User: Trp68 catches my eye on this target, a bacterial glutaredoxin family protein: a big aromatic side chain that both antibody chains reach. In the starting model, heavy Tyr54 and Leu102 and light Leu99 and Leu101 all pack against it. Here are the sequences.
Target: MWSGDRSASRRSRGSSITNGAGSITGNPRHQVVLYTREGCSLCRTAKAAILAVRRQVAFEFREIDIGWSGELYEEHKHDIPVVEIDGKRAFKHRVDPAVLKERLR
Starting heavy and light variable domains: VH: QVQLPESGPRLVKPSETLSLTCSVSGESISNKWYAWTWIRQHPGKGLEWIGNIYPKGSTYYSPSLKTRLTISIDTSKNQFYLRLNSATAADTAVYYCARLDLIVSYGGDNRRIDNVWGQGTTVTVSS VL: DIVMTQSPLSLPVTPGEPASISCRSSQSLLTSQGKNMLDWYLQKPGQSPQLLIYLASNRASGVPDRFSGSGSGTYFTLKISRVEAEDVGVYYCMQSRQLPLTFGQGTKVEIK

This is the structural model for those sequences.
Amino acid sequence: MWSGDRSASRRSRGSSITNGAGSITGNPRHQVVLYTREGCSLCRTAKAAILAVRRQVAFEFREIDIGWSGELYEEHKHDIPVVEIDGKRAFKHRVDPAVLKERLR
Amino acid sequence: QVQLPESGPRLVKPSETLSLTCSVSGESISNKWYAWTWIRQHPGKGLEWIGNIYPKGSTYYSPSLKTRLTISIDTSKNQFYLRLNSATAADTAVYYCARLDLIVSYGGDNRRIDNVWGQGTTVTVSS
Amino acid sequence: DIVMTQSPLSLPVTPGEPASISCRSSQSLLTSQGKNMLDWYLQKPGQSPQLLIYLASNRASGVPDRFSGSGSGTYFTLKISRVEAEDVGVYYCMQSRQLPLTFGQGTKVEIK
């Protein structure tokens, strides 16, 4: 039965993203999380900036739609797009690619 | 490994409250990125979403069940709960709890969305 | 609510042959970020549903490459290039574009 082979997926960090002690030992890649919402034009611009930096700097990139969680919505609704690096807020509203690149060094 | 066993009475009398517990193991229910979810499946039928709850208690309910439905969470016990008041035979189903991963990856190494389901528990509403 | 309609509802197959299941939604599942919020699940006899395909076309971990998903907007297809005996069960599409989450009726795949 093929549904039981989740071992590779469990190491993929898709649904199990953690910060701090949960980071991959021996892999210095940063974790970048974009909090976004459907219909957000600034979010599309921020995403484009993040992807542009990703062409030059390796990092894990996640998007979270805050519309699915009332708690995330209330936390971020006035600040989106919000970008976290390794669990800490780094940007709101706009992402400067040069600043992002510098913080991922 | 994350596991989500469901528990509670398997037989409920009409007009009484259907109550179930989902016990989460292998990770903290306090992770802000997941929706903690109830889904049910009527005998010989398809799947029906019941509702979501988040760690701080925010809920979203199926419109068809909203007036009878309460979903609650206890982060200290790593559990979340389903209460469906005024049960009828139409509520007979297999009940699943699930964890929904709401992260949407674009072009990255994490291109998968992991959703975890419990094994299901059958609840019969009958005299 | 977004209504999900699967076809066919019953699909007897011969091992080694291809199979195809369609799923239509009453509204577009495509987000402004270019994601189709459509997943495919398989529920094997006596088991809980398990994820096969997410975001219309991406295989979940451990899913054989004989499974593929395609489509956009309101019409989606799950294909099995060569059916195996272990593929029997009920296949569901589910939309996560908006609440309430809704499922197709299911397609029962069985070996004839």
């Amino acid at each position: 039965m093929w549904s039981g082979d989740r071992s590779a997926s469990r190491r993929s960090r898709g649904s199990s993203i953690t910060n701090g002690a949960g980071s991959i030992t021996g892999n210095p890649r940063h974790q970048v999380v974009l909090y976004t919402r459907e219909g957000c034009s600034l979010c599309r611009t921020a995403k484009a900036a993040i992807l542009a930096v990703r062409r030059q700097v390796a990092f894990e990139f996640r998007e979270i739609d805050i519309g699915w969680s009332g708690e995330l919505y209330e936390e971020h609704k006035h600040d989106i797009p919000v970008v976290e690096i390794d669990g800490k807020r780094a940007f709101k509203h706009r992402v400067d690619p040069a600043v992002l690149k510098e913080r991922l060094r | 490994q994350v596991q989500l066993p469901e528990s509670g009475p398997r037989l409920v009398k009409p007009s009484e409250t259907l109550s179930l517990t989902c016990s989460v193991s292998g990770e903290s229910i306090s992770n802000k990125w997941y929706a903690w979810t109830w889904i049910r499946q009527h005998p010989g039928k398809g799947l029906e979403w019941i509702g979501n709850i988040y760690p701080k208690g925010s809920t979203y309910y199926s419109p068809s069940l909203k007036t009878r439905l309460t979903i609650s969470i206890d982060t200290s016990k790593n559990q979340f709960y389903l209460r469906l008041n005024s049960a009828t035979a139409a509520d007979t189903a297999v009940y699943y709890c699930a964890r929904l991963d709401l992260i949407v990856s674009y072009g990255g190494d994490n291109r998968r969305i992991d959703n975890v389901w419990g094994q299901g528990t059958t609840v019969t509403v009958s005299s | 609510d977004i209504v999900m309609t699967q076809s066919p509802l019953s699909l007897p197959v011969t091992p080694g042959e291809p199979a195809s299941i369609s799923c239509r939604s009453s509204q577009s599942l495509l987000t402004s970020q270019g994601k189709n919020m459509l997943d495919w699940y398989l529920q094997k006899p006596g088991q809980s549903p398990q994820l096969l395909i997410y975001l219309a076309s991406n295989r979940a971990s451990g899913v054989p490459d004989r499974f593929s998903g395609s489509g956009s907007g309101t019409y989606f297809t799950l294909k099995i290039s060569r059916v195996e005996a272990e593929d029997v069960g009920v296949y569901y599409c589910m939309q996560s574009r908006q609440l309430p989450l809704t499922f197709g009726q299911g397609t029962k795949v069985e070996i004839k």
How are changes judged?

Reply: By computation alone: a model predicts each complex and rates its interface, and nothing here is a laboratory measurement. Residues are numbered straight along each chain. Each mutant is compared with the incumbent, the best design so far.

User: Take heavy Lys32Thr, Ser58Asn and Val104Pro together. Lys32 hydrogen-bonds to target Tyr35, packs on Leu72 and forms a salt bridge with Glu84. Ser58 bonds to Glu71 through its backbone, and Val104 sits near Arg62 and Glu63. Does this strengthen the hold on the target?

Reply: No, binding is predicted to get weaker, and the incumbent stays. The mutant's pose is too uncertain to read new contacts from. One likely factor is that threonine has no charge to offer Glu84, but three changes came together.

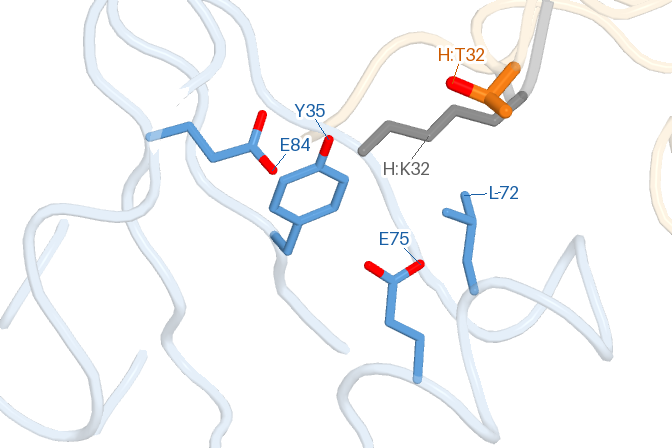
Heavy Lys32Thr laid onto the earlier pose, with the old side chain gray, the new one orange and target Tyr35, Leu72, Glu75 and Glu84 blue. Each close-up shows one of several predicted models, with close polar atoms joined by dashes; the text follows the consensus of the predictions, so the two can differ.

User: Next, heavy Asp101Asn, Val104Ile and Ser105Arg. Asp101 has no steady contact, while Val104 and Ser105 only come near Arg62, and Val104 also nears Glu63. How does the bound state respond?

Reply: It is predicted to be stabilised, so this mutant becomes the incumbent. The pose shifts: Ile104 now packs on Glu63 and pairs with it backbone to backbone, heavy Tyr106 packs on Phe61, and light Gln33 hydrogen-bonds to Lys47. Lys32 loses its packing on Leu72. Isoleucine's larger greasy surface may help, though Arg105 lands near the like-charged Arg62 and no change is tested alone.

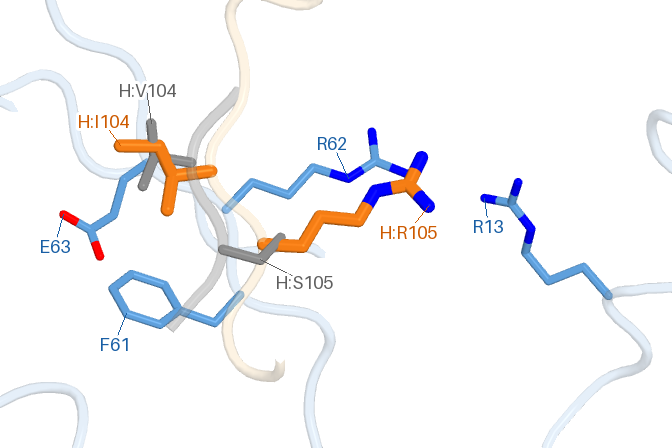
Heavy Val104Ile and Ser105Arg beside target Arg13, Phe61, Arg62 and Glu63.

User: Now a single change in the first light-chain loop, Met37Arg. Met37 has no steady contact with the target. What does this do to affinity?

Reply: It is predicted to raise it, and the change is carried forward. Arg37 makes no steady contact either. The pose shifts, so that heavy Arg105 packs on Arg62 and the Ser58 side chain bonds to the backbone of Glu71, while Gly57 and Tyr60 lose hydrogen bonds to Glu71 and Gly70. These contacts don't really explain the gain.

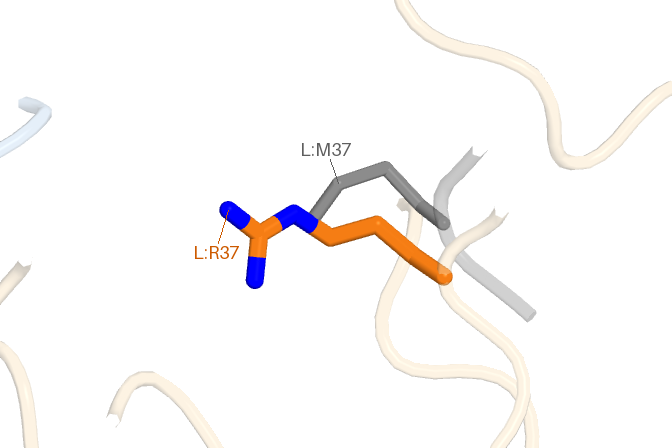
Light Met37Arg, with no target residue close enough to be drawn.

User: Then heavy Lys32Tyr, Gly57Ser and Arg111Lys. Lys32 bonds to Tyr35 and Glu84, Gly57 lies near Glu71, and Arg111 forms a salt bridge with Asp65 and packs on Trp68. Is the hold stronger?

Reply: No, binding is predicted to be much weaker, and the incumbent stands. No trustworthy pose emerges. Tyrosine can't supply the positive charge that faces Glu84, which may contribute, but the three changes can't be separated.

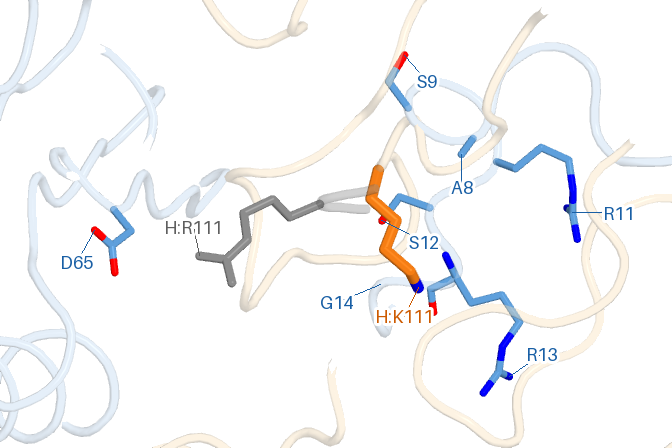
Heavy Arg111Lys laid onto the earlier pose, near target Ala8, Ser9, Arg11, Ser12, Arg13, Gly14 and Asp65.

User: What about heavy Trp33Tyr with Ile104Val? Trp33 packs on Val33 and Arg62 of the target, and Ile104 pairs with and packs on Glu63. What happens to the bound state?

Reply: It is predicted to be strongly destabilised, so the incumbent is kept. The new contacts can't be read with confidence. Valine occupied position 104 in the starting design, so it isn't ruled out by itself, and the predictions leave the cause open.

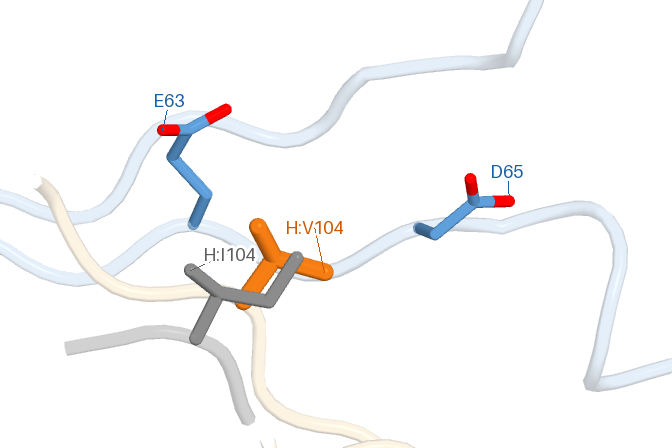
Heavy Ile104Val beside target Glu63 and Asp65.

User: Another set: heavy Trp33Leu, heavy Arg105Glu and light Ser96Thr. Trp33 packs on Val33 and Arg62, Arg105 packs on Arg62 despite the like charge, and Ser96 is close to Trp68. Which way does affinity go?

Reply: Sharply down, by prediction, and the incumbent remains. Glutamate would be opposite in charge to Arg62, which sounds attractive, yet the model finds no dependable pose. Matching that one charge evidently doesn't rescue the set, and the contacts don't say why.

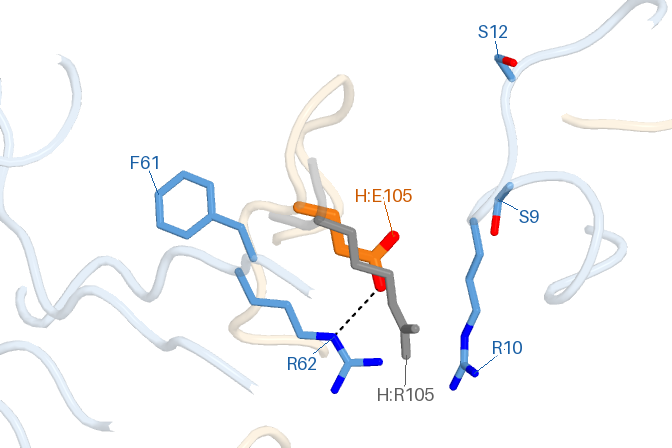
Heavy Arg105Glu beside target Ser9, Arg10, Ser12, Phe61 and Arg62.

User: And heavy Trp33Asp, Arg105Ser and Arg111Leu? The old contacts are Trp33 on Val33 and Arg62, Arg105 on Arg62, and Arg111 with Asp65 and Trp68. Does the binder hold on better?

Reply: No, weaker binding is predicted, and the incumbent stays. Asp33 does gain a salt bridge with Arg62, and Leu111 still packs on Trp68. But Ser105 makes little contact, the bridge to Asp65 is gone, and Tyr106 loses its packing on Arg54 and its backbone pairing with Phe61. One new salt bridge probably doesn't repay those losses.

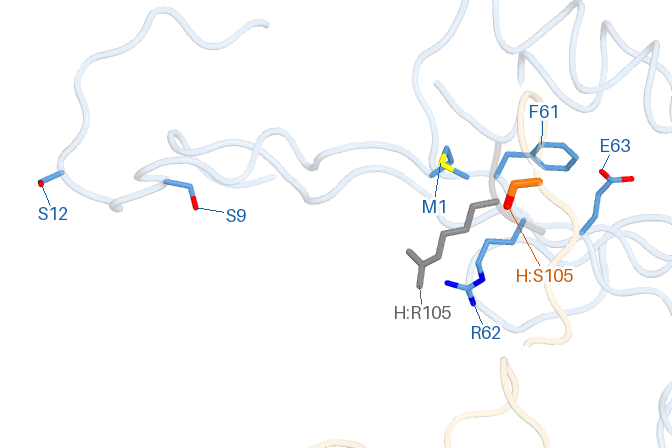
Heavy Arg105Ser beside target Met1, Ser9, Ser12, Phe61, Arg62 and Glu63.

User: Consider heavy Ile104Tyr with Tyr106Trp. Ile104 pairs with and packs on Glu63. Tyr106 packs on Leu51, Arg54 and Phe61, and pairs with Phe61 through the backbone. What is the impact on the bound state?

Reply: A large destabilisation is predicted, and neither change is kept. The pose is unreliable. Both new side chains are bulkier, so crowding is a plausible cause, though the prediction doesn't show it.

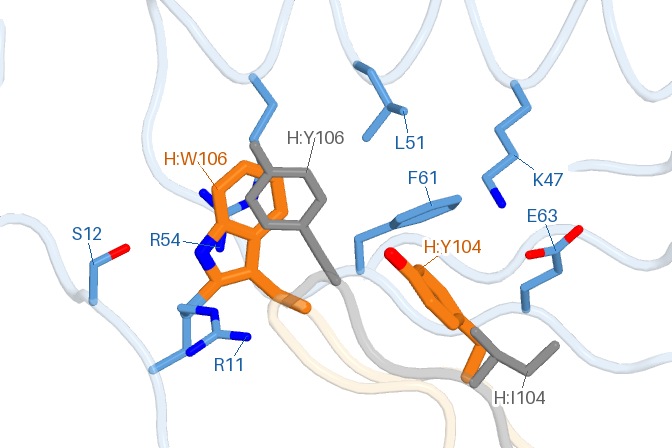
Heavy Ile104Tyr and Tyr106Trp beside target Arg11, Ser12, Lys47, Leu51, Arg54, Phe61 and Glu63.

User: Back to Trp68: heavy Tyr54Trp, Gly57Leu and Gly108Leu. Tyr54 bonds to the backbone of Trp68 and packs on Trp68, Ser69 and Glu71. Gly57 is near Glu71, and Gly108 touches nothing steadily. What becomes of affinity?

Reply: It is predicted to fall a long way, and the incumbent holds. Trp54 keeps the hydrogen bond and the packing on Trp68 and Ser69, but not on Glu71. Lys56 also loses its backbone bond to Glu71, while Leu57 and Leu108 add no steady contact. The lost contacts look too few to account for so large a drop.

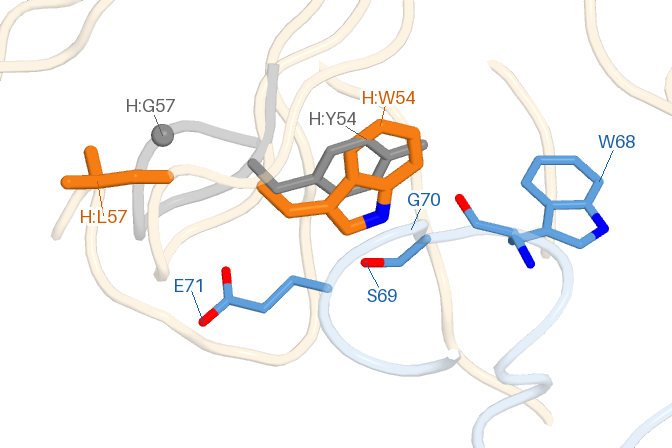
Heavy Tyr54Trp and Gly57Leu beside target Trp68, Ser69, Gly70 and Glu71.

User: Try heavy Trp33Phe with Pro55Ser. Trp33 packs on Val33 and Arg62, and Pro55 only approaches Glu71. Does that strengthen the hold?

Reply: Yes, stronger binding is predicted, and this mutant is the new incumbent. Phe33 packs on Val33 and Ile64, and Ser55 hydrogen-bonds to Glu71 through both backbone and side chain. Light Arg97 loses its packing on Glu38. Serine's polar side chain probably suits Glu71 better than proline's, but the share owed to Phe33 is unknown.

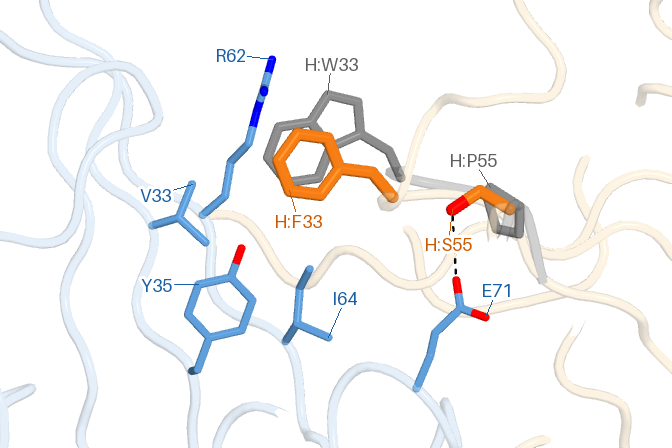
Heavy Trp33Phe and Pro55Ser beside target Val33, Tyr35, Arg62, Ile64 and Glu71.

User: Now heavy Leu100Tyr, Leu102Ile and Ile104Gln. Leu100 packs on Trp68, Leu102 lies near Glu63, Ile64, Trp68 and Ser69, and Ile104 pairs with and packs on Glu63. How is the bound state affected?

Reply: It is predicted to be badly destabilised, so the incumbent is unchanged. No clear pose survives. Glutamine puts a polar side chain where a greasy one had packed, which may hurt, but it isn't tested alone.

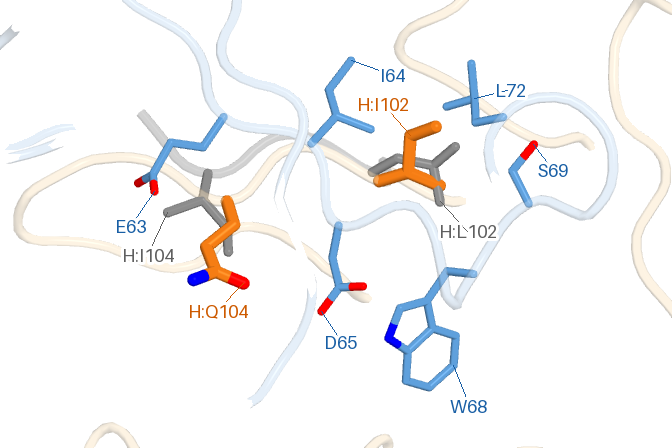
Heavy Leu102Ile and Ile104Gln beside target Glu63, Ile64, Asp65, Trp68, Ser69 and Leu72.

User: Then heavy Leu100Phe, heavy Asn115Arg and light Lys35His. Leu100 packs on Trp68, Asn115 bonds to the backbone of Gly4 and packs on Gly4 and Asp5, and Lys35 has no steady contact. What does affinity do?

Reply: It is predicted to rise, and all three changes are carried forward. Phe100 and Arg115 end up without steady contacts, but light His35 hydrogen-bonds to Lys47 and Glu63. In the shifted pose, heavy Lys32 gives up Tyr35 and Glu84 for packing on Leu72, and Phe33 moves from Val33 to Tyr35. Histidine's polar contacts are the likeliest visible help, not a proven cause.

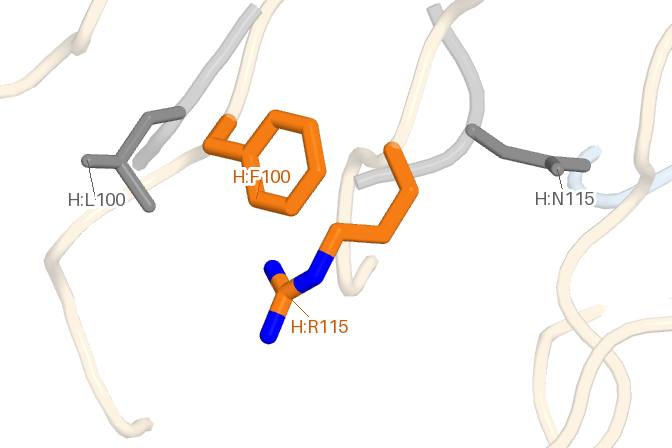
Heavy Leu100Phe and Asn115Arg, the old binder laid onto the new pose, with no target residue close enough to be drawn.

User: A single change next, heavy Gly107Val. Gly107 sits near Arg54. Does it improve the grip?

Reply: No, weaker binding is predicted, and glycine stays. Val107 itself packs on Arg54 and Phe61 and pairs with Phe61's backbone. However, neighbouring Tyr106 loses its backbone bond to Arg54 and its packing on Glu63. The added bulk probably disturbs more than it contributes.

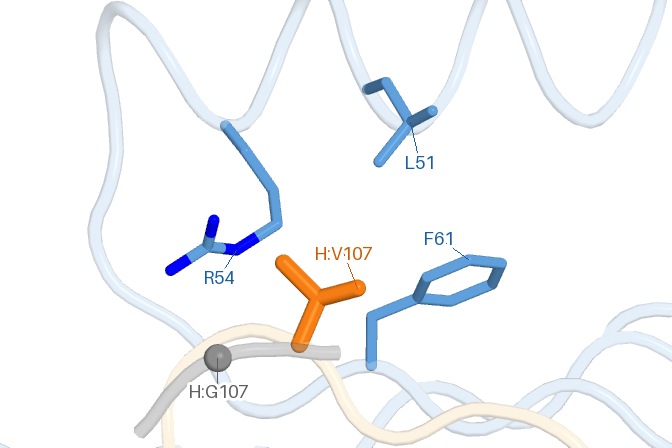
Heavy Gly107Val beside target Leu51, Arg54 and Phe61.

User: What of heavy Ile103Ala, Asp109Gly and Arg111Leu? Ile103 packs on Arg62, Asp109 is near Glu60, and Arg111 no longer has a steady contact. How does the bound state fare?

Reply: It is predicted to be stabilised, and this mutant becomes the incumbent. Ala103 packs on Arg62 and Ile64, Lys32 regains Tyr35 and Glu84, and Gly107 bonds to Arg54 through its backbone. Gly109 and Leu111 touch nothing steadily. Removing a negative charge near Glu60 may help, though the changes aren't separated.

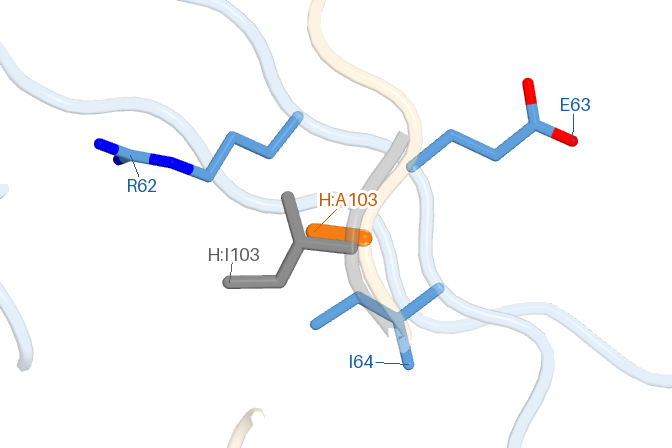
Heavy Ile103Ala beside target Arg62, Glu63 and Ile64.

User: Heavy Tyr54Leu with Ile104Leu, then. Tyr54 bonds to Trp68's backbone and packs on Trp68, Ser69 and Glu71, while Ile104 pairs with Glu63's backbone. Where does affinity go?

Reply: Far down, by prediction, so the incumbent remains. Leu104 keeps the pairing and packs on Glu63, but Leu54 retains only Ser69. Lys56 also loses its backbone bond to Glu71. Leucine has neither tyrosine's ring nor its hydroxyl, which probably explains the lost grip on Trp68.

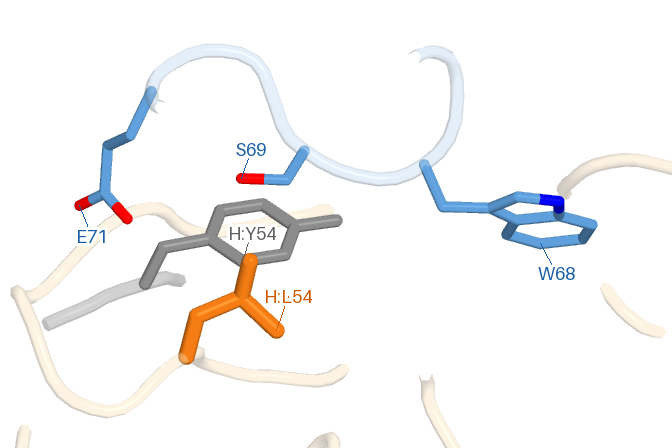
Heavy Tyr54Leu beside target Trp68, Ser69 and Glu71.

User: And heavy Gly107Arg, heavy Gly109Gln and light Arg37Met? Gly107 bonds to Arg54 through its backbone, Gly109 touches nothing steadily, and Arg37 is near Trp68. Is the hold any stronger?

Reply: No, binding is predicted to stay roughly where it was, and the incumbent is retained. Arg107 merely approaches Arg54, and Gln109 and Met37 make no steady contact. Heavy Gly108 takes over the backbone bond to Arg54, which may offset the loss.

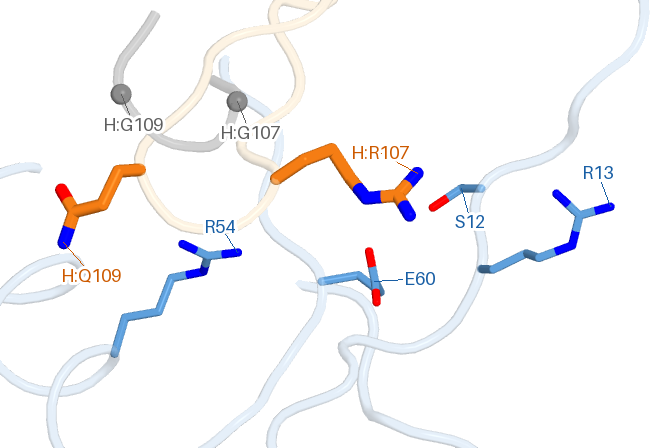
Heavy Gly107Arg and Gly109Gln beside target Ser12, Arg13, Arg54 and Glu60.

User: So which design leads overall?

Reply: The one that gained heavy Ile103Ala, Asp109Gly and Arg111Leu on top of the earlier accepted changes. Its predicted binding is far better than the starting design's.
Final heavy and light variable domains: VH: QVQLPESGPRLVKPSETLSLTCSVSGESISNKFYAWTWIRQHPGKGLEWIGNIYSKGSTYYSPSLKTRLTISIDTSKNQFYLRLNSATAADTAVYYCARFNLAIRYGGGNLRIDRVWGQGTTVTVSS VL: DIVMTQSPLSLPVTPGEPASISCRSSQSLLTSQGHNRLDWYLQKPGQSPQLLIYLASNRASGVPDRFSGSGSGTYFTLKISRVEAEDVGVYYCMQSRQLPLTFGQGTKVEIK

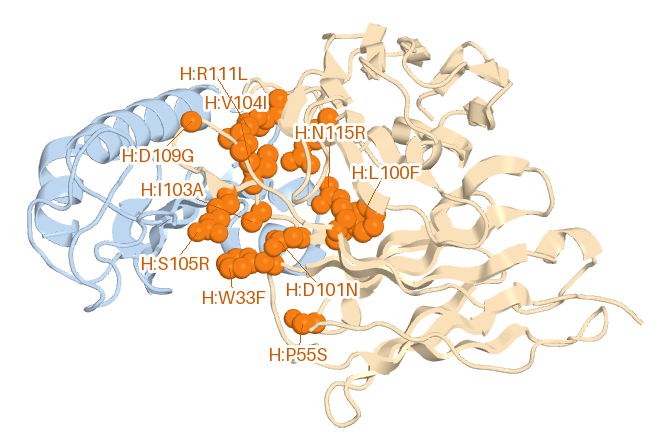
The whole final complex, target pale blue and binder pale orange, with side chains that differ from the start as orange spheres.

User: What does this target want from a binder?

Reply: The predictions favor an aromatic residue with a hydroxyl at heavy 54: tyrosine packs on Trp68 and bonds to its backbone, and the sets with tryptophan or leucine there fall far. Beside it, heavy 55 to 58 line up along Glu71, where small residues at 55, 57 and 58 seem to suit. Heavy Lys32 answers Glu84 with positive charge, though one better-ranked mutant lacks that bridge.

At heavy 33, phenylalanine fits the greasy patch of Tyr35 and Ile64; tyrosine, leucine and aspartate appear only in losing sets. In the third heavy loop, isoleucine at 104 and tyrosine at 106 look worth keeping, along with arginine at 105, which reaches Glu60 in the final model. Avoid valine at 107, the one loss pinned to a single change, and be wary of negative charge at 109, near Glu60.

On the light chain, Ser32 and Arg97 hold Glu38, Gln33 and His35 offer polar contacts to Lys47 and Glu63 respectively, and Leu99 and Leu101 pack on Trp68. Most changes were tried in groups, so these are leads to test singly, not rules.